Side-chain swaps in a minibinder against a Bacillaceae dehydratase

A phenylalanine, set in a strand beside helices bearing methionines, marked the binding site on the target, a dehydratase from Bacillaceae. Its partner was a 93-residue minibinder. All structures and binding effects here were model predictions, and experiments might disagree.

Target sequence: MKNHLPEGLQKEIQLPPITKEQLSEYAEASTDLNPIHIDDQKAREFGLLGVIAHGMLTMAFMSKIFTPVLERGGMVQDFHARFKAKVFEGDSLTVKAMPSETDDVQISVFNQHQDEVATGYANIKCLSKGGD

Starting binder: MRLRVLAFKRPRRRGRPSLLIARDEGRFMALYRNREGTTWLLPITEEEARRLLESGEASRETLVEIVERQARRAGVPVKAEIDEDGYLRVEEL

The predicted pose of the binder on its target:
């Protein structure tokens, strides 16, 4: 198993609580207006505790761990996510990066209750600081 | 500090690529979901974000330019193309 992350990648980031505004902005931008993302009462009628984020929105939140890579002029390829649990308005996600045997990085995402809500992996292309 | 999704171009058919444009503070980024559910995460300019949201060939040309630029900056030059079905194909040079 690899014992270090690609240079420049953060080991962990803490995201602020997800807002209903973020969910509604995504719903409007994507024109995915399924009420489970918009209306708490409708979400509860479908058996959810409240409105949930779209998967692609959660993936965008996860991507913030790569900000240092992007700032250095790099890019991320083969970014893949697997969603393991619903992500609700109000959740405060922690995104963690760890070494991976098969890819450049493995990602785990936890909510404020320490539940793993998503996993992922990615391959990164970025010049090292010493490789100008 | 709040990430905002500005646009999401859904695929016309299931399994085809999708494009999400987001802004985080002063940074724009594109998430381009390729075949098999993998995604490219690319830093982009505001102008590139606008061009990616156009229809047709201009959007495809812009994506290729961004990928090839970022690969060069990362030290791994590539040739990129978008095929007829919209899939991004990338070959290291």
């Amino acid at each position: 198993m690899k014992n270090h992350l690609p240079e420049g990648l953060q080991k962990e980031i803490q995201l602020p609580p997800i807002t209903k505004e973020q969910l509604s902005e995504y719903a409007e931008a994507s024109t995915d207006l399924n009420p489970i993302h918009i209306d708490d009462q409708k979400a509860r009628e479908f058996g959810l505790l409240g409105v949930i984020a779209h998967g692609m929105l959660t993936m965008a939140f996860m991507s913030k761990i790569f900000t240092p890579v992007l700032e250095r002029g790099g890019m991320v390829q083969d970014f893949h996510a697997r969603f393991k649990a619903k992500v609700f308005e109000g959740d405060s996600l922690t995104v963690k990066a760890m070494p991976s045997e098969t890819d450049d990085v493995q990602i785990s995402v936890f909510n404020q209750h320490q539940d793993e809500v998503a996993t992922g992996y990615a391959n990164i292309k970025c010049l090292s600081k010493g490789g100008d | 500090m709040r990430l905002r999704v500005l646009a999401f171009k859904r695929p016309r058919r299931r399994g085809r690529p999708s494009l999400l444009i987001a802004r985080d503070e002063g940074r724009f980024m594109a998430l381009y979901r390729n075949r098999e559910g993998t995604t490219w995460l690319l830093p982009i300019t505001e102008e590139e974000a606008r061009r990616l949201l156009e229809s047709g060939e201009a959007s495809r040309e812009t994506l290729v330019e961004i990928v090839e630029r970022q690969a060069r900056r990362a030290g791994v030059p590539v040739k990129a193309e978008i095929d007829e079905d919209g899939y991004l194909r990338v070959e290291e040079l």

In the starting design, the binder's fourth strand paired with the target's backbone from Val76 to Phe79, while its other strands covered the neighbouring helices. Each candidate was made from the current lead, initially this design, and compared with it. Below, swapped residues always belong to the binder, and the residues they contact belong to the target.

1. The first candidate carried T39V. Thr39, in the fourth strand, had packed against Met59 and Phe79 and formed backbone hydrogen bonds with Asp78 and Phe79. The modeled complex suggested tighter binding, and the candidate became the current lead. Val39 kept the packing and the bond to Phe79. Valine has threonine's shape with a methyl in place of the hydroxyl, which probably suited these nonpolar neighbours.

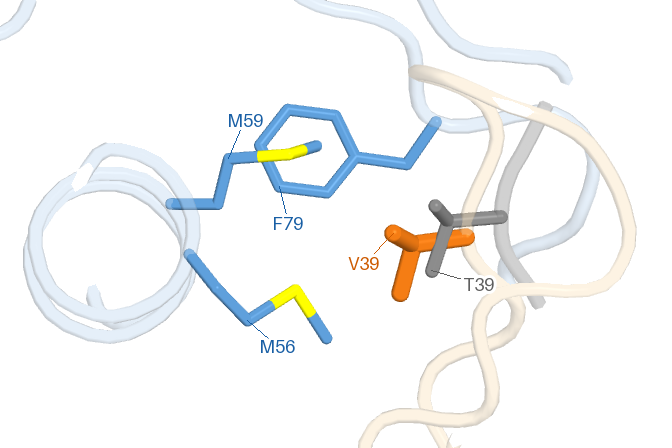
T39V beside target Met56, Met59 and Phe79, with the old side chain gray, the new one orange and target residues blue. Each close-up shows one of several predicted models, with close polar atoms joined by dashes; the text counts only contacts that most of the models share.

2. In V5R/G37L, Val5 had rested on Tyr26, and the loop residue Gly37 had only grazed Phe79 and His80. Predicted affinity fell sharply, and the candidate was dropped. Leu37 reached Met59 and Phe83 and bonded to His80 and Ala81, but Arg5 left Tyr26 for Ser30, and binder Arg4 lost its salt bridge to Glu25. A long, charged residue may have unsettled the first strand, although neither swap was tested alone.

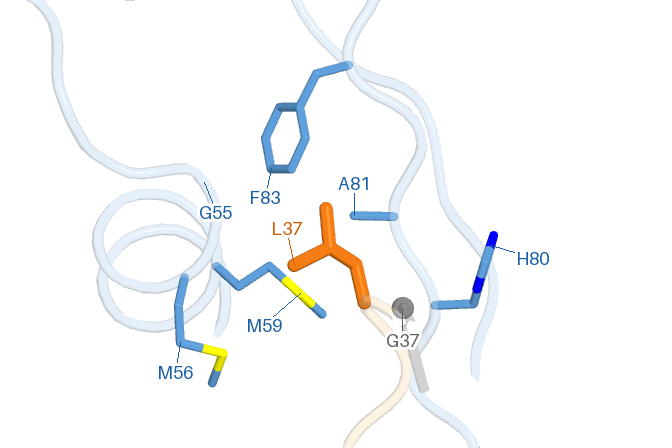
G37L near target Met59, His80, Ala81 and Phe83.

3. R10L/G37Y/A71F replaced Arg10, which hydrogen-bonded to Thr31, the lightly touching Gly37, and Ala71, which lay against Met75. The swaps were predicted to leave binding about the same, so the lead stood. Tyr37 packed on Gly55 and Phe83 and bonded to His80 and Ala81, Phe71 added Lys125, and Leu10 made no lasting contact. Gains and losses may have cancelled.

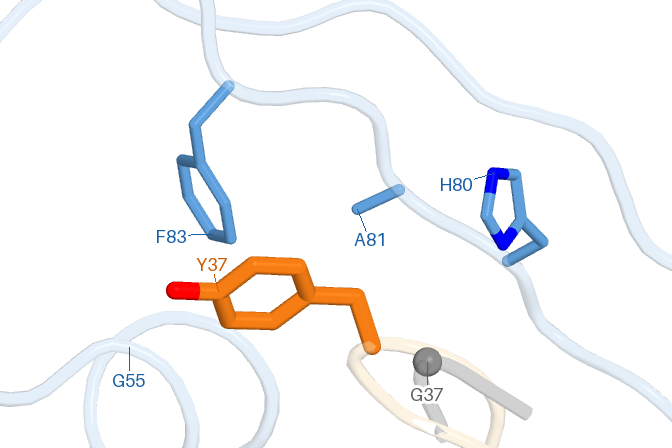
G37Y with target Gly55, His80, Ala81 and Phe83.

4. E36Q removed the charge from a loop residue that only brushed His80. Computed binding was essentially unaltered, and the swap was not kept. Gln36 held no steady contact, so the charge here probably mattered little.

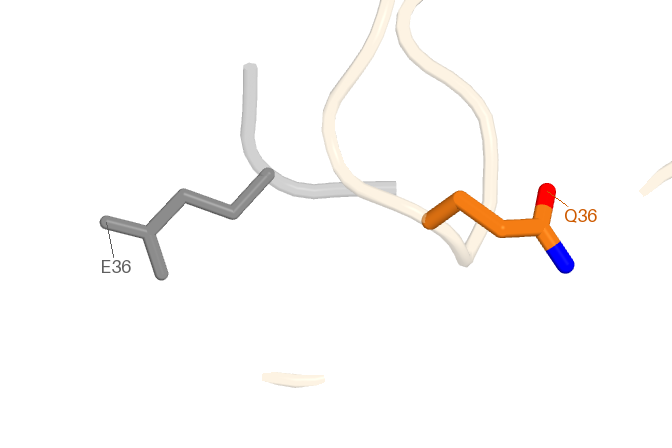
E36Q, with the old binder laid onto the new pose and no target residue near enough to draw.

5. L3N/L41F changed two leucines. Leu3 had packed on Ala60 and Phe61, while Leu41 had nestled among Ser63, Phe66, Val76 and Phe79, its backbone bonded to Val76. With these swaps, the modeled interaction was badly undermined, and both were discarded. Asn3 traded packing on Ala60 for a hydrogen bond. Phe41 kept the same neighbours but lost the backbone bond, so the ring may have pushed the paired strands apart, though Asn3 could share the blame.

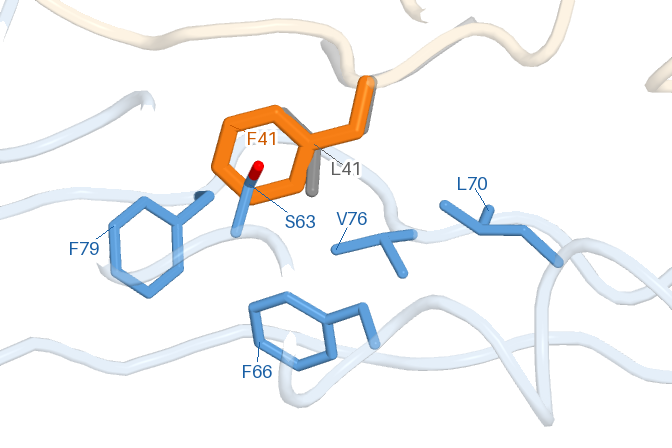
L41F among target Ser63, Phe66, Leu70, Val76 and Phe79.

6. F8V/N34Y altered Phe8, which covered Tyr26, Ala29 and Ser30, and Asn34, which had no steady partner. For this pair, predicted binding was higher, and the candidate became the current lead. Val8 touched the same residues with less bulk, while Tyr34 hydrogen-bonded to Asp78 and the backbone of Gln77. A closer fit at the helix, tyrosine's longer reach, or both could have accounted for the gain.

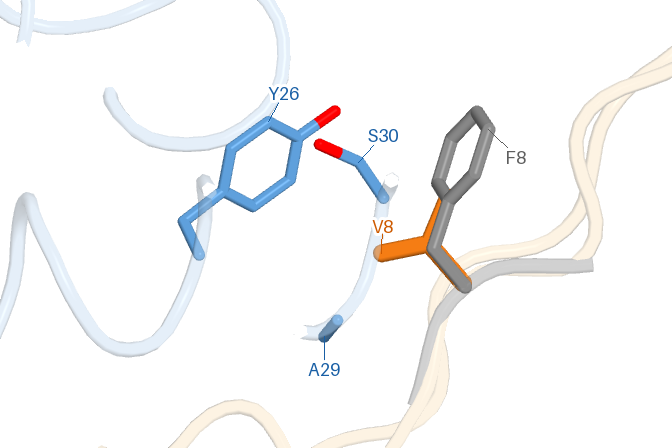
F8V against target Tyr26, Ala29 and Ser30.

7. In R10Q/A71I/A74L, Arg10 had bonded to the Thr31 backbone, Ala71 had skimmed Met75, and Ala74 had packed on Lys125 with a backbone bond to Leu127. The model suggested much looser binding, and the lead was retained. Gln10 and Ile71 made only glancing contact, while Leu74 spread over Lys125, Cys126 and Leu127 without that bond. Candidate 3 had tolerated changes at 10 and 71, making bulk at 74 a plausible but unproven cause.

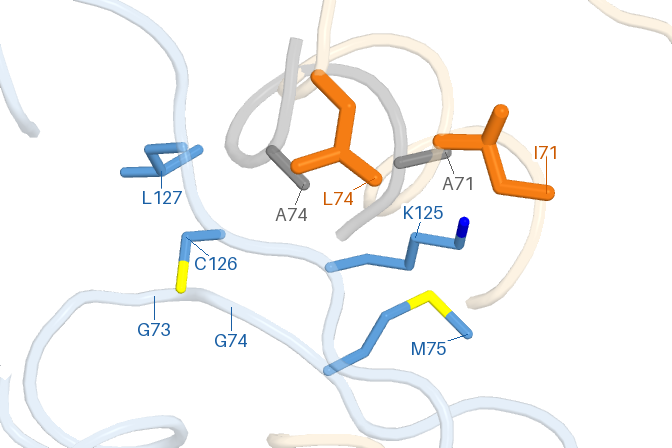
A74L and A71I near target Met75, Lys125, Cys126 and Leu127.

8. R2P/R33Q/A71S involved Arg2, without steady contact, Arg33, lying on Met56, and Ala71, at the fringe of Met75. Predicted affinity stayed about level, and the swaps were set aside. Gln33 still packed on Met56, while Pro2 grazed Gln22 and Ser71 grazed Met75. Neither arginine's charge appeared essential.

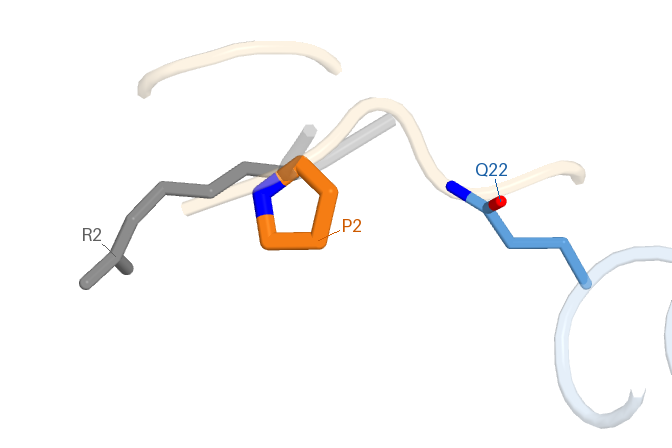
R2P beside target Gln22.

9. V5P/A71M exchanged Val5, on Tyr26, and Ala71, lightly touching Met75. The pair was predicted to leave binding roughly unchanged and was not adopted. Pro5 packed on Glu25 and Tyr26, and Met71 reached Lys125. Being compact and nonpolar, proline could apparently do valine's job.

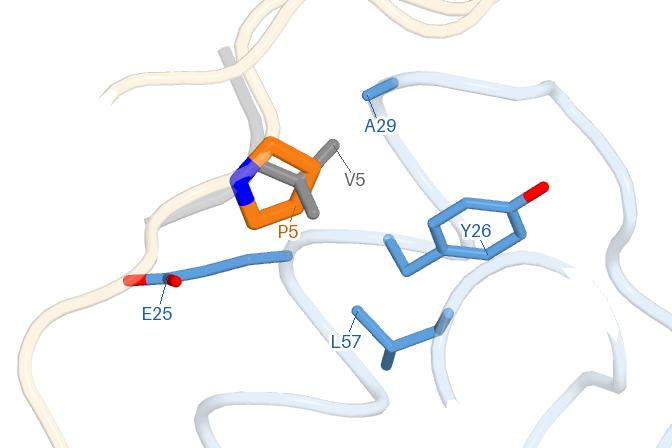
V5P near target Glu25, Tyr26, Ala29 and Leu57.

10. In V8L/T38I/R73K, Val8 had covered Tyr26, Ala29 and Ser30, Thr38 had packed on Asp78 and hydrogen-bonded to His80, and Arg73 had brushed Gly73 and Leu127. The computation gave weaker binding, so the lead stood. Leu8 retained only Ser30, Ile38 had no hydroxyl to offer His80, and Lys73 settled on Gly73. Either the reduced helix packing or the missing hydrogen bond could have been responsible.

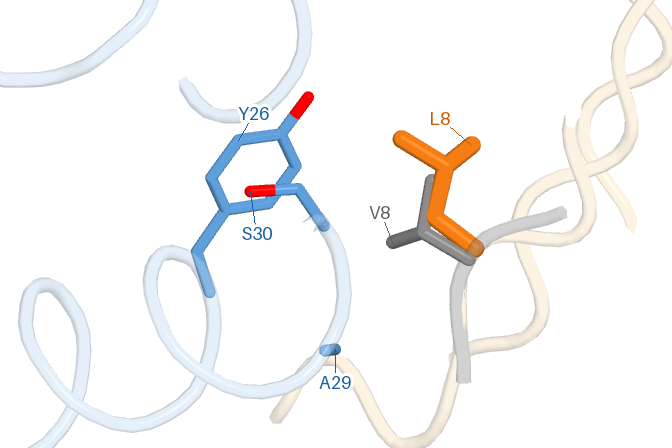
V8L beside target Tyr26, Ala29 and Ser30.

11. Q70A shortened a residue of the binder's second helix that packed on Met75. Owing to this swap, the predicted interaction was weakened, and glutamine stayed. Ala70 still touched Met75, but binder Ala74 lost its backbone bond to Leu127. The longer side chain may have helped seat the helix.

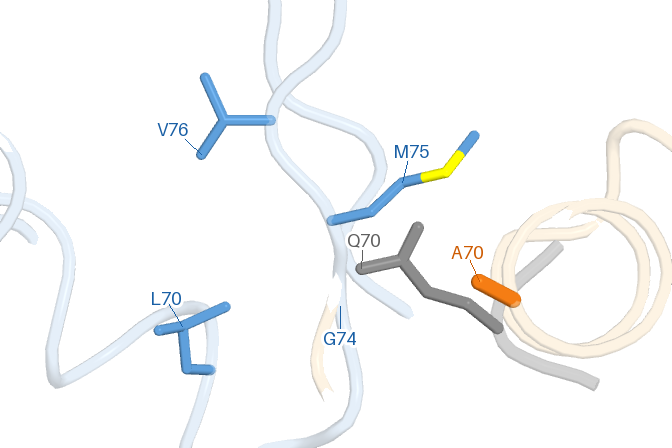
Q70A near target Leu70, Gly74, Met75 and Val76.

12. V39F enlarged Val39, which by then packed on Met56, Met59 and Phe79. For this swap, modeled binding was lower, and valine was kept. Phe39 paired with the backbone of Asp78 and Phe79 but no longer packed on Phe79. Read with candidate 1, this suggested a space suited to a nonpolar side chain but too small for a ring.

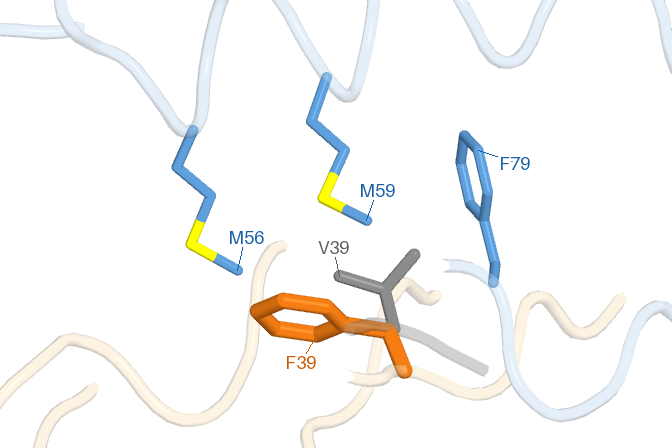
V39F against target Met56, Met59 and Phe79.

13. K9I replaced a first-strand lysine with no steady target contact. The modeled complex suggested looser binding, and the swap was rejected. Ile9 made no steady contact either. Packing shifted elsewhere, but the contacts offered no clear explanation.

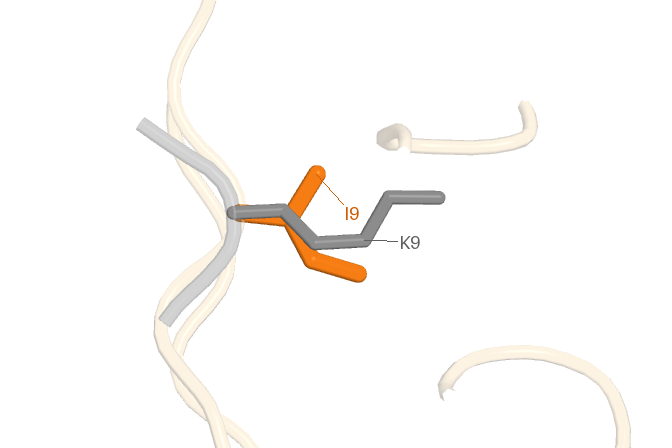
K9I, with no target residue close enough to be drawn.

14. In D24E/E36P/R73Y, Asp24 had formed a salt bridge with Lys64, Glu36 had skimmed His80, and Arg73 had skimmed Gly73 and Leu127. Predicted affinity went down, leaving the lead in place. Glu24 preserved the bridge, and Pro36 and Tyr73 remained peripheral. Binder Ala74 lost its bond to Leu127, but so had it in candidate 8 without penalty, so the cause was unclear.

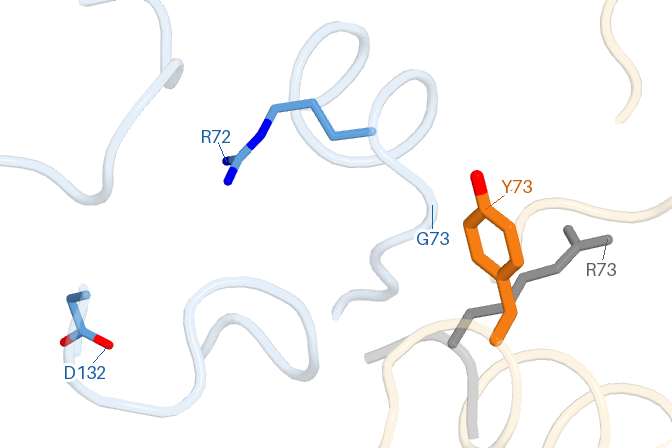
R73Y near target Arg72, Gly73 and Asp132.

15. L3I/R27K/A74K changed Leu3, on Ala60 and Phe61, Arg27, which lay on Thr67 and formed a salt bridge with Glu71, and Ala74, against Lys125 and Leu127. The swaps were predicted to weaken binding greatly and were discarded. Ile3 lost Ala60, Lys27 only grazed Glu71, and Lys74 touched Gly73 instead of its former partners. The broken salt bridge and a positive charge introduced near Lys125 were both plausible causes.

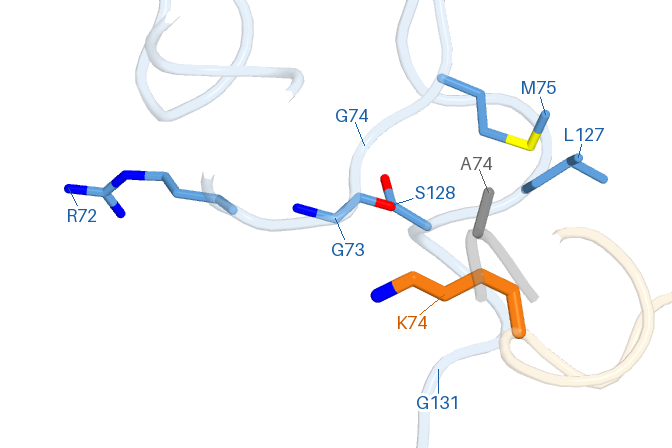
A74K near target Arg72, Gly73, Met75 and Leu127.

16. G37N added a side chain to Gly37, whose backbone in the current lead bonded to His80 and Ala81. Computed binding was about the same, so the swap was not retained. Asn37 kept those bonds and packed on Phe83, a gain perhaps offset by packing lost elsewhere.

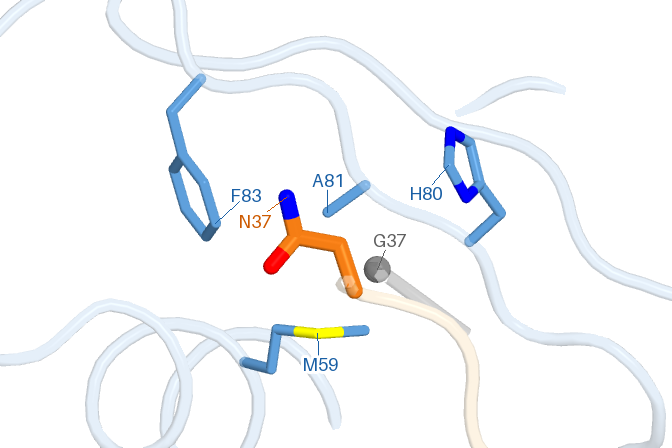
G37N near target Met59, His80, Ala81 and Phe83.

17. In S18I/L41S, Ser18 had brushed Met56, while Leu41 had filled the space among Ser63, Phe66, Leu70, Val76 and Phe79. With these swaps, the modeled interaction was undermined, and the lead stood. Ile18 made no steady contact. Ser41 kept the backbone bond but packed only on Val76, and leaving this largely hydrophobic pocket unfilled was the likelier cost.

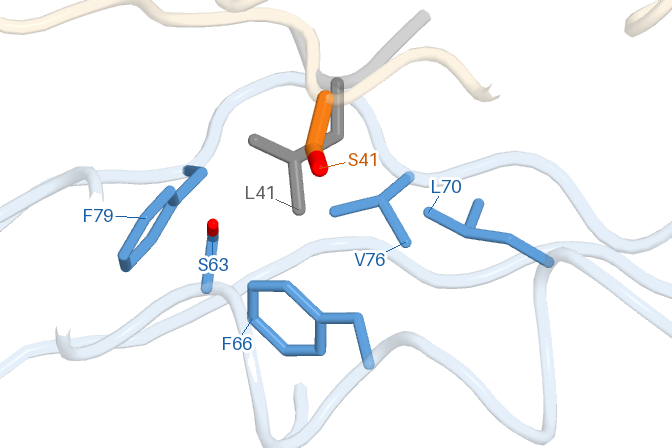
L41S among target Ser63, Phe66, Leu70, Val76 and Phe79.

18. M1Y replaced the binder's first residue, which packed on Pro16 and Phe61. For this swap, predicted binding was lower, and methionine stayed. Tyr1 lay against Lys64 instead, suggesting that the rigid ring could not settle where the flexible methionine had.

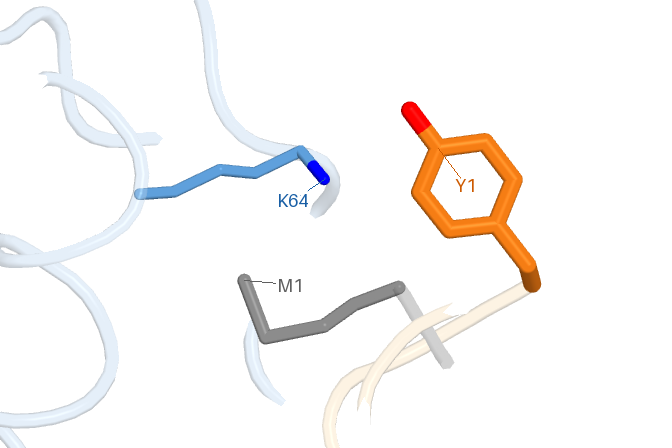
M1Y beside target Lys64, with the old binder laid onto the new pose.

19. In R2P/A22T/G37N, neither Arg2 nor Ala22 had held a steady contact, and Gly37 had bonded to His80 and Ala81. The modeled complex suggested tighter binding, and the candidate became the current lead. Pro2 grazed Gln22, Thr22 grazed Ala60, and Asn37 added Phe83 packing and a side-chain hydrogen bond to the Ala81 backbone. G37N alone had made little difference, so the gain probably depended on one or both of its companions.

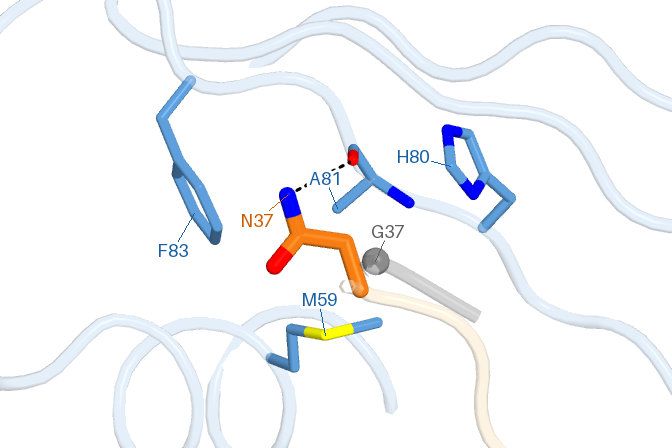
G37N, made alongside R2P and A22T, with target Met59, His80, Ala81 and Phe83.

Candidate 19 was the best design overall. It carried R2P/F8V/A22T/N34Y/G37N/T39V and was predicted to bind far better than the starting design, with a confidently modeled interface.

Final binder: MPLRVLAVKRPRRRGRPSLLITRDEGRFMALYRYRENTVWLLPITEEEARRLLESGEASRETLVEIVERQARRAGVPVKAEIDEDGYLRVEEL

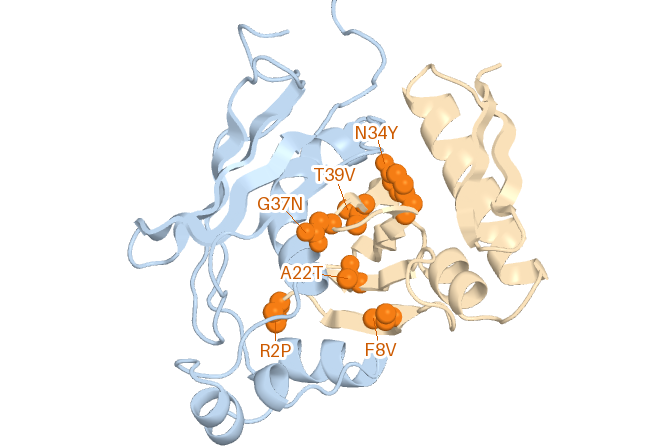
The final complex, with the target pale blue, the binder pale orange and side chains that differ from the start as orange spheres.

The predictions favored a binder strand paired with the target's backbone from Val76 to Ala81, carrying nonpolar side chains of the right size: valine at 39 against Met56, Met59 and Phe79, and leucine at 41 in the pocket by Phe66. Around this core, the preferred designs had polar groups within reach of partners, with Tyr34 at the Gln77 backbone, Asn37 at Ala81 and Thr38 at His80. Over the target's helices, they placed compact residues at 5 and 8 on Tyr26, Leu3 on Ala60 and Phe61, and salt bridges from Arg4, Asp24 and Arg27 to Glu25, Lys64 and Glu71.

The models disfavored a ring at binder position 39 and the replacement of Met1, Lys9 or Gln70 by tyrosine, isoleucine or alanine, respectively. Less certainly, because other swaps accompanied them, they argued against a ring or a small polar residue at 41, arginine at 5, lysine at 27, and anything bulky at 74.